The target is a restriction endonuclease domain-containing protein from Cyanobacteriota.

Target sequence: MTQSPLCQYLSQWAKLEPQRCRQRNSRSFEVIYQGDWYSVADYPGSHGMIIAAVLDSCQQRQISCSFEYVPQSLDTPDKLQISCQSDRVIQHQDPEILTKIPEFLLEQYLIALKENQTVAQCS

Starting nanobody, numbered sequentially along its chain: QVQLQESGGGLVQAGGSLRLSCAASGIPFIYFNVAWYRQTPGKQRERIAIIDTDGSINYVDSVKGRFTISRDDAKNTMYLQMNSLIPEDTAVYYCNLAVTPGDKTPEFWGRGTQVTVSS

Modelled complex:
């Protein structure tokens, strides 16, 4: 069985930043928040911890992260706008959008992290 | 960045009602335990109402039956409906988001809103 998208992004995070994310097995990880490690997995009880850890990492790396959930009327789908570090704004229109925020935020953080590593190697 | 902002506080006569609101920006409520705390001068903050991430709701005995906590995930806002107010309810009320209530885990606080109940 394939890993969930959130677990796939957590695995990528652990490879790119082992000082902030560690993989214990295919479904279990640890993330750092303000100097302390916390166990996480892809279940609702961990999603807040994952979000908090990503936002903390953005702050420590001075990656500009904006997140805005814009509820709409019945005639207009809700919007989620996420931007990490660029003019790249990702909009999603999904009836289950609120259940997918952790994976969307982590995805955008990883893109920003990879961009920063590429720029540092070139400079 | 992450901001919690309470509103709806003020002065009210005993027996009256108030509805407090807490709007969040930069973080979604749905993934956190959401709670209201209150604090009187010289005492520690007291958690009076909480909604867990699974939707379970709990109150301290002093507010049961009079206060109702709720949240509107689409508006990223939580509420505290306060009925049958008494002078002992006078306090600064704070909204709180926490991964695990009462533990050393990530949490976020509002600035607080004053509620004053006159006799």
């Amino acid at each position: 069985m394939t890993q969930s998208p959130l677990c796939q992004y957590l695995s990528q995070w652990a490879k790119l930043e082992p000082q902030r994310c560690r993989q214990r097995n295919s479904r279990s990880f640890e993330v750092i928040y303000q100097g302390d490690w916390y166990s996480v997995a892809d279940y609702p009880g961990s999603h807040g911890m994952i979000i908090a850890a990503v936002l903390d990492s953005c702050q420590q790396r001075q990656i500009s992260c904006s997140f805005e959930y814009v509820p709409q009327s019945l005639d207009t789908p809700d919007k989620l706008q996420i931007s990490c570090q660029s003019d790249r704004v990702i909009q999603h229109q999904d009836p289950e959008i609120l259940t997918k925020i952790p994976e969307f935020l982590l995805e955008q953080y990883l893109i920003a992290l990879k961009e920063n590593q590429t720029v540092a190697q070139c400079s | 960045q992450v901001q919690l902002q309470e509103s709806g506080g003020g002065l009210v006569q005993a027996g009256g009602s108030l509805r407090l609101s807490c709007a969040a920006s930069g973080i979604p409520f749905i993934y956190f335990n959401v709670a209201w705390y209150r604090q009187t001068p010289g005492k520690q903050r007291e958690r009076i109402a909480i909604i867990d991430t699974d939707g379970s709701i709990n109150y301290v005995d002093s507010v049961k039956g009079r206060f109702t906590i709720s949240r509107d995930d689409a508006k990223n806002t939580m509420y505290l409906q306060m009925n049958s107010l008494i002078p002992e309810d006078t306090a600064v009320y704070y909204c709180n988001l926490a991964v695990t209530p009462g533990d050393k885990t990530p949490e976020f606080w509002g600035r607080g809103t004053q509620v004053t109940v006159s006799s």

All structures are computed, and every verdict on binding is a prediction from scoring a modelled interface, not a measurement.

The first mutant, Y31->F in the binder's CDR1, is predicted to improve binding. The tyrosine lies against target H47, I51, I101 and P102 and hydrogen bonds to the backbone of L98. Phenylalanine gives up that bond and sits among H47, I51, T99 and P102, which suggests that this largely apolar pocket suits a plain ring better than one bearing a hydroxyl. The mutant becomes the running best.

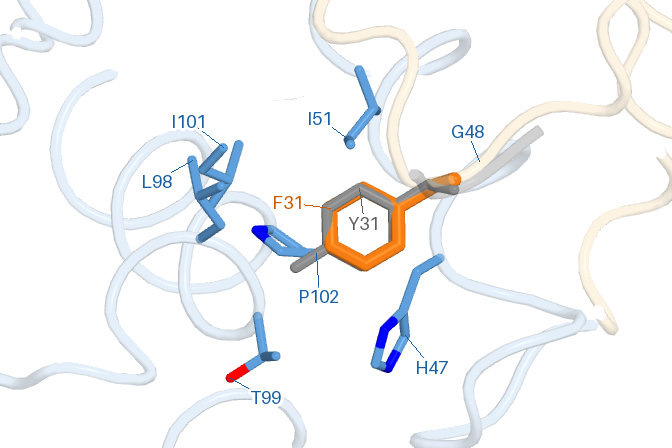
Y31->F beside target H47, I51, L98 and P102, with the old side chain gray, the new one orange and target residues blue. Here and below, any dashes link polar atoms that lie close in one sampled model; some don't hold up in repeat predictions, and the text doesn't count them.

Combining F29->I and I30->M in CDR1 with P106->V in CDR3 gives a mutant that scores above the running best. Position 29 has no stable target contact in either form. M30 keeps the contact with target L98 and extends to T99, while V106 retains target Y33 and M49 and exchanges A52 for Y38. Binder P101 also gains target Y38 and M49, binder K104 trades a backbone hydrogen bond with Y38 for one to the backbone of W37, and binder F32 loses target I51. Broader hydrophobic packing may explain the gain, but no single mutation can be credited. All three are carried forward.

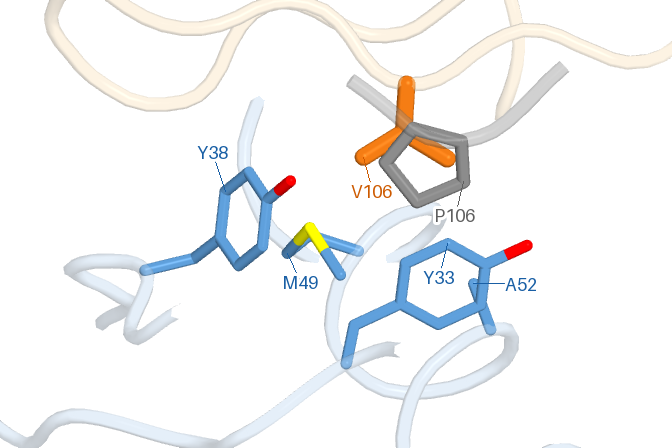
P106->V with target Y33, Y38, M49 and A52.

The CDR1 mutation G26->I leaves the score essentially unchanged. Glycine only grazes target L55 and F67, whereas isoleucine rests on L55, and the binder's framework residue N76 now meets F67. These added contacts bring no evident benefit, and the running best stands.

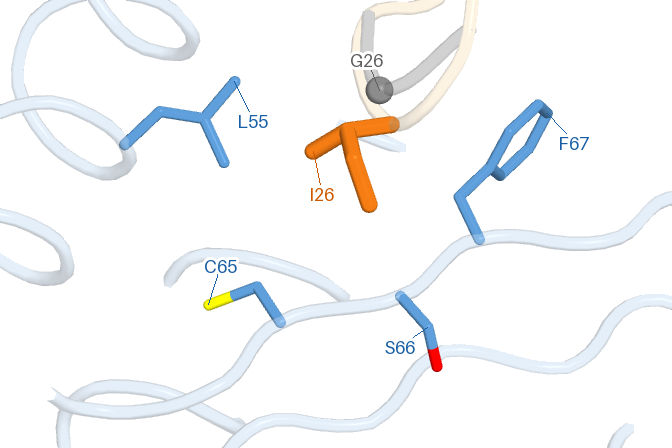
G26->I near target L55, C65, S66 and F67.

At the neighbouring position, I27->L scores about level with the running best. Isoleucine lies against target L55, while leucine, branched farther from the backbone, only brushes I51, L55 and F67. Binder F108 also loses target A52. The looser fit appears tolerated here, but the mutation is not kept.

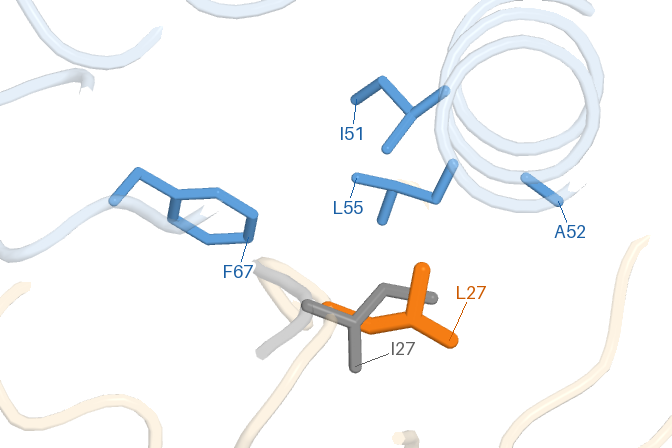
I27->L with target I51, A52, L55 and F67.

A mutant pairing G26->I with T100->Y in CDR3 is superior by the score. Binder I26 again meets target L55, and binder N76 meets F67. Since G26->I alone made little difference, the gain seems to require Y100, either by itself or together with I26. Neither threonine nor tyrosine at position 100 touches the target consistently, so the contacts do not explain its effect. Both mutations enter the running best.

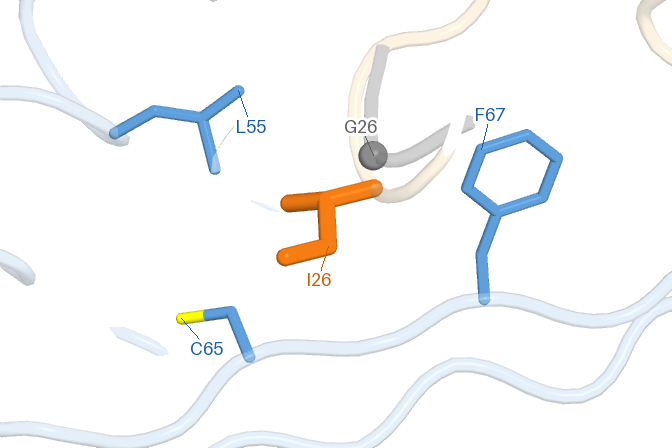
G26->I beside target L55, C65 and F67.

The mutation F32->I in CDR1 is predicted to impair binding severely. The phenylalanine ring lies over target G48, which isoleucine scarcely reaches, and binder F31 loses the contact it makes with target I101 in the running best. Glycine leaves the helix backbone exposed, and a broad ring probably covers that surface better than a shorter, branched side chain. F32 is retained.

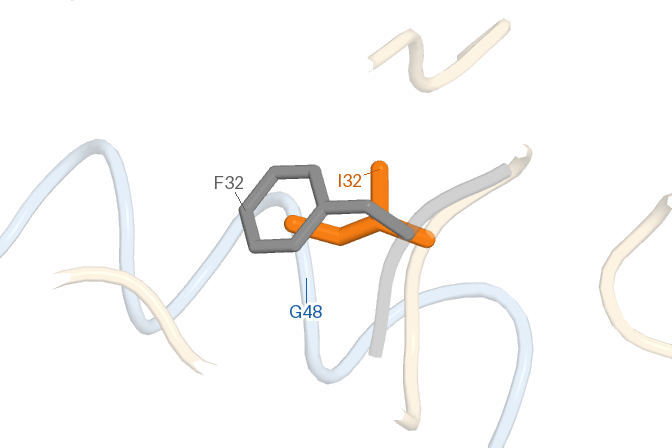
F32->I opposite target G48.

With I26->V, F31->I and the CDR3 mutation F108->L together, the design scores far below the running best. Before mutation, I26 contacts target L55, F31 fills the pocket formed by target H47, I51, T99, I101 and P102, and F108 lies on target Y33 and A52. The mutant cannot be placed reliably on the target, so its contacts are unknown. Removing two aromatic rings is a plausible cause, although the three effects cannot be separated. None is kept.

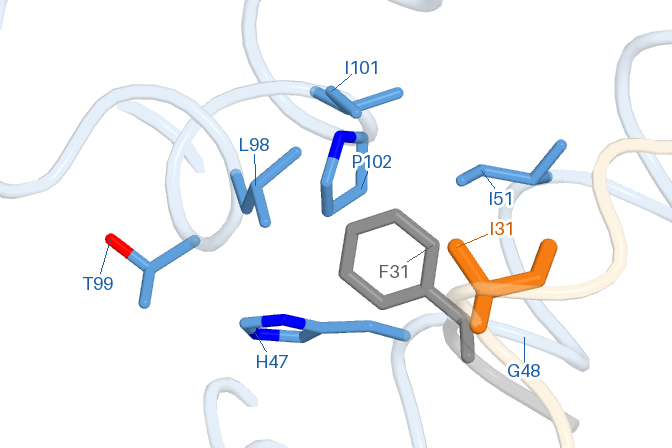
F31->I with target H47, I51, T99, I101 and P102.

The double mutant I26->S and F31->W is inferior by the score. The small, polar serine only skims target L55, C65 and F67, giving up the hydrophobic contact that isoleucine makes with L55. Tryptophan keeps target H47, I51, T99 and P102 and reaches P44, but loses I101. The larger ring may fit less well, or the serine may bear the cost. Both mutations are discarded.

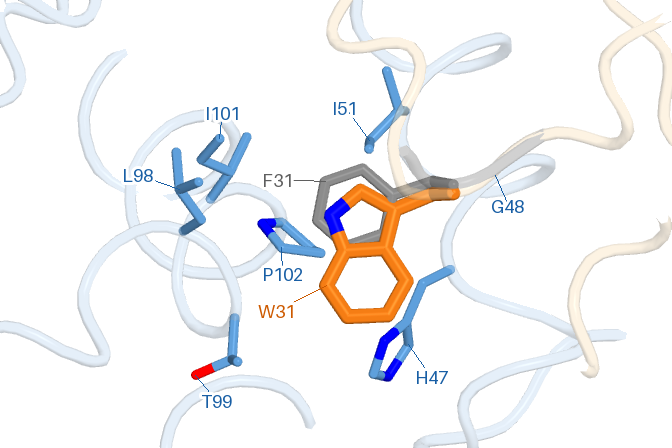
F31->W among target H47, I51, T99, I101 and P102.

Tested again, now alongside I26 and Y100, I27->L scores below the running best. Leucine once more exchanges steady packing against target L55 for glancing contacts, and binder F108 again loses target A52. This time binder N76 also loses target F67, a contact that arrived with I26. That further loss may be why a previously tolerated mutation now carries a cost. I27 stays.

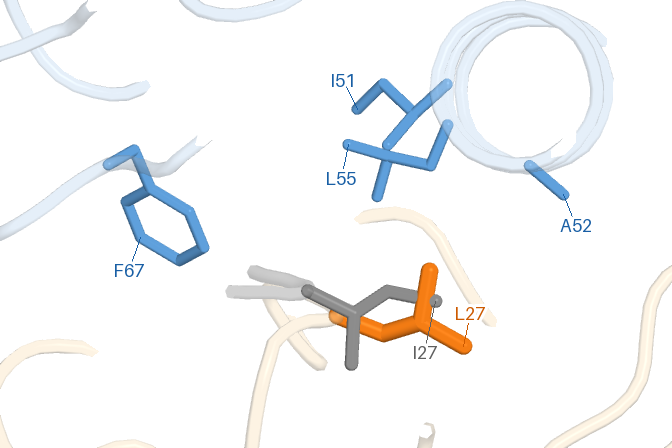
I27->L near target I51, A52, L55 and F67.

Within CDR3, V99->P together with F108->Y is predicted to impair binding. Proline keeps the valine's contact with target G48 and adds M49, while Y108 holds target A52 but loses Y33. Contacts shift along the loop: binder Y100 meets target M49 and hydrogen bonds to the backbone of S39, and binder T105 hydrogen bonds to target Y38. In exchange, binder P101 leaves Y38 and M49, and binder K104 leaves Y38. The new polar bonds apparently do not repay the lost packing, and the running best is unchanged.

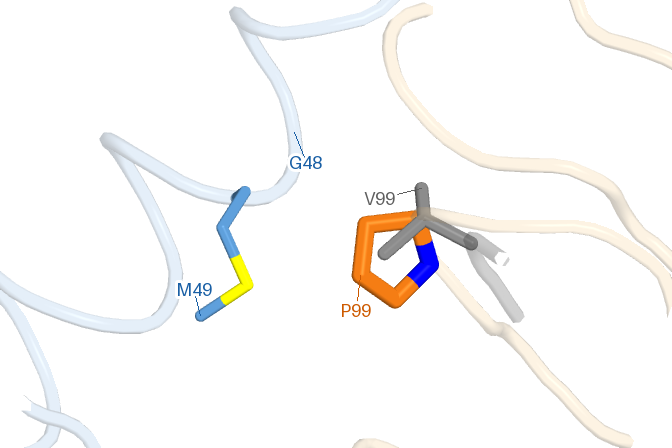
V99->P beside target G48 and M49.

The mutant carrying I26->F and F108->I is inferior to the running best by the score. F26 lies on target C65 and S66 instead of L55, which binder V2 now touches, and binder N76 loses target F67. I108 makes only marginal contact with target Y33, where phenylalanine spans both Y33 and A52. Either the added bulk at 26 or the shorter reach at 108 could be responsible, and neither mutation is adopted.

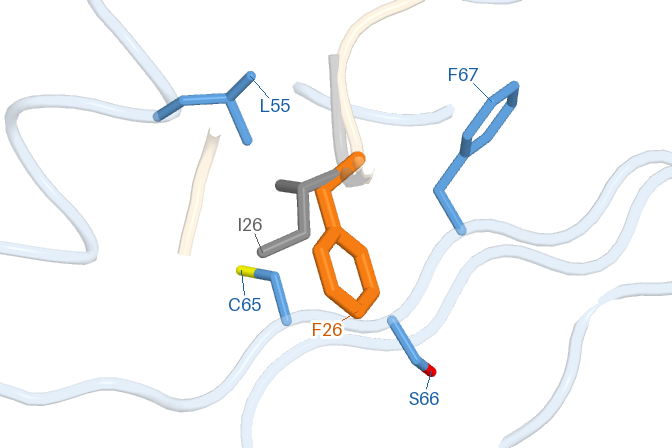
I26->F with target L55, C65, S66 and F67.

Introducing P28->F and F31->I into CDR1 is predicted to impair binding greatly. Proline sits against target I51, F67 and I101; phenylalanine loses I51 and extends to Y69 and L80. I31 keeps target H47 and I51 and adds G48, but no longer reaches T99, I101 or P102. In the binder framework, A74 gains target P71 while N76 loses F67. The new peripheral contacts seem a poor substitute for a filled pocket at position 31, though losing the rigid proline may also matter. The mutant is set aside.

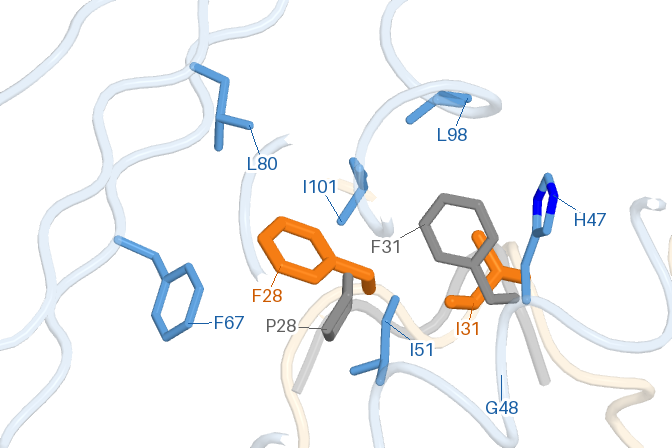
P28->F and F31->I with target H47, I51, F67, L80 and I101.

The combination of F31->Y, F32->I and F108->L is far inferior by the score. It alters the rings that occupy the target pocket around I51, cover G48 and bridge Y33 and A52, and no dependable binding geometry emerges. F32->I was already very costly alone, and tyrosine at 31 scored below phenylalanine earlier, so both probably contribute. The share of F108->L is unknown. All three phenylalanines remain.

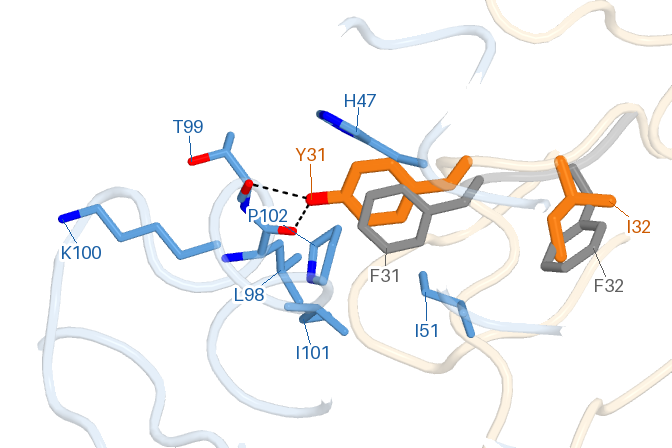
F31->Y and F32->I near target H47, I51, L98, I101 and P102.

On its own, P28->Y scores below the running best. Tyrosine preserves the proline's contacts with target F67 and I101 but loses I51, and binder F108 parts from target A52. Both aromatic residues tried at 28 give up I51, suggesting that compact proline fits this spot better or holds CDR1 in a favorable shape. P28 is retained.

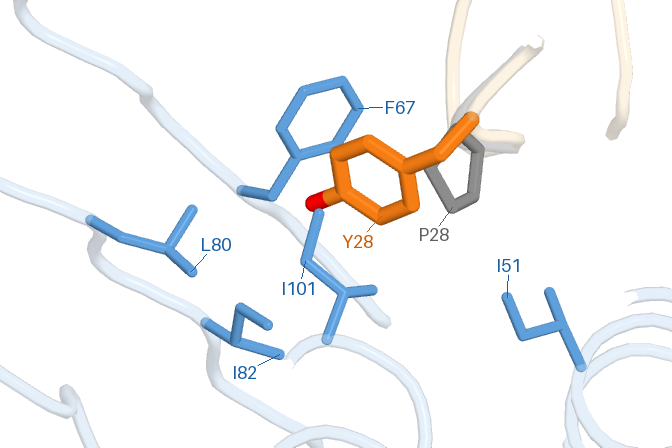
P28->Y among target I51, F67, L80, I82 and I101.

The CDR3 mutation V99->D is predicted to impair binding. Valine rests against target G48, whereas aspartate only lightly touches G45, G48 and M49, and binder F108 loses target A52. A carboxylate is costly to remove from water, and this uncharged patch probably offers little in return. The running best keeps V99.

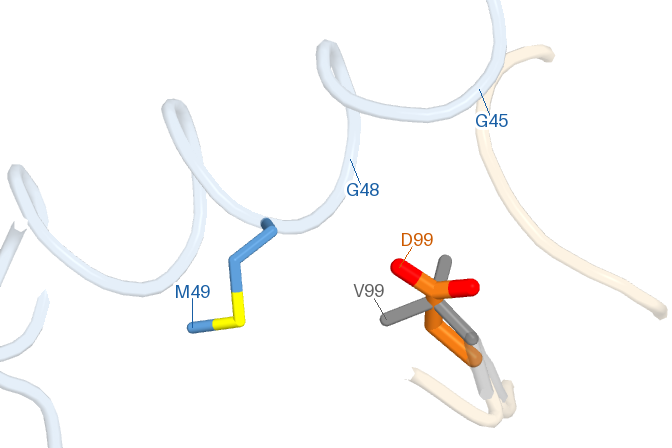
V99->D beside target G45, G48 and M49.

A mutant combining I26->F, F31->W and V106->W scores far below the running best. The nanobody docks differently: F26 meets target P71 rather than L55, and W31 contacts target G48, I51, F67 and I101, losing H47, T99 and P102. Position 106 moves from target Y33, Y38 and M49 to G48, I51, A52 and L55. The three larger side chains may be too bulky together for the original arrangement, and none is carried forward.

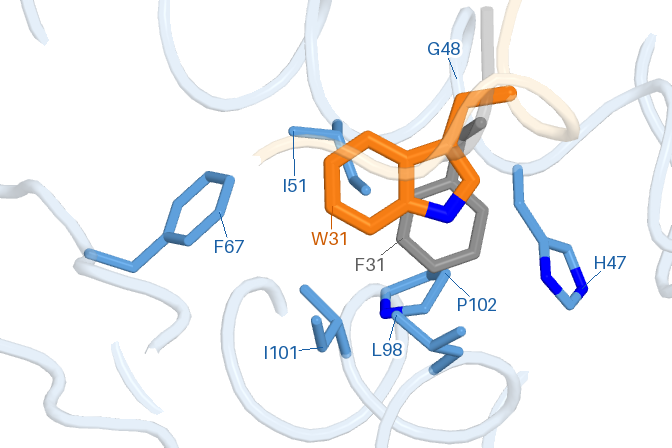
F31->W with target H47, G48, I51, F67 and I101.

The best design overall therefore carries G26->I, F29->I, I30->M, Y31->F, T100->Y and P106->V. It scores far above the starting nanobody, and its interface is predicted with confidence.

Final sequence: QVQLQESGGGLVQAGGSLRLSCAASIIPIMFFNVAWYRQTPGKQRERIAIIDTDGSINYVDSVKGRFTISRDDAKNTMYLQMNSLIPEDTAVYYCNLAVYPGDKTVEFWGRGTQVTVSS

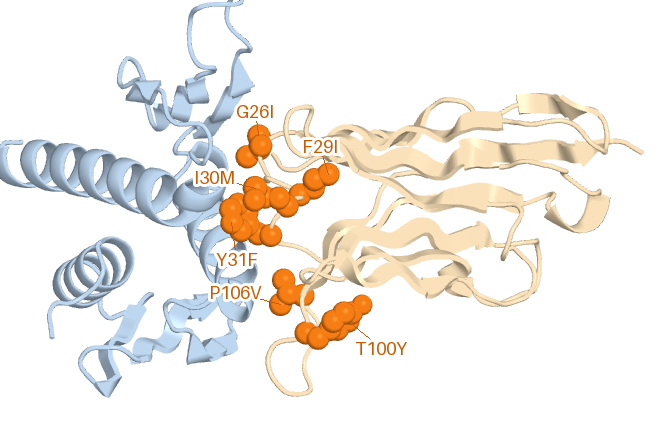
The final complex, with the target pale blue, the binder pale orange and side chains that differ from the start as orange spheres.

For this target, the predictions favor a mainly hydrophobic interface built from CDR1 and CDR3. The clearest preferences are phenylalanine at binder position 31, in the pocket of target H47, I51, T99, I101 and P102, and phenylalanine at 32, over target G48. Single mutations also support proline at 28, a small apolar valine at 99 and, in the final background, isoleucine at 27 against target L55. With less certainty, because they were varied only in combinations, the predictions favor methionine at 30 against target L98 and T99, valine at 106 on target Y33, Y38 and M49, and phenylalanine at 108 across Y33 and A52. Tyrosine at 100 is favored alongside I26 despite having no steady contact. The predictions argue against replacing the interface rings with branched aliphatic residues, placing a negative charge at 99, or adding aromatic bulk at 26, 28, 31 and 106, even where this creates new contacts.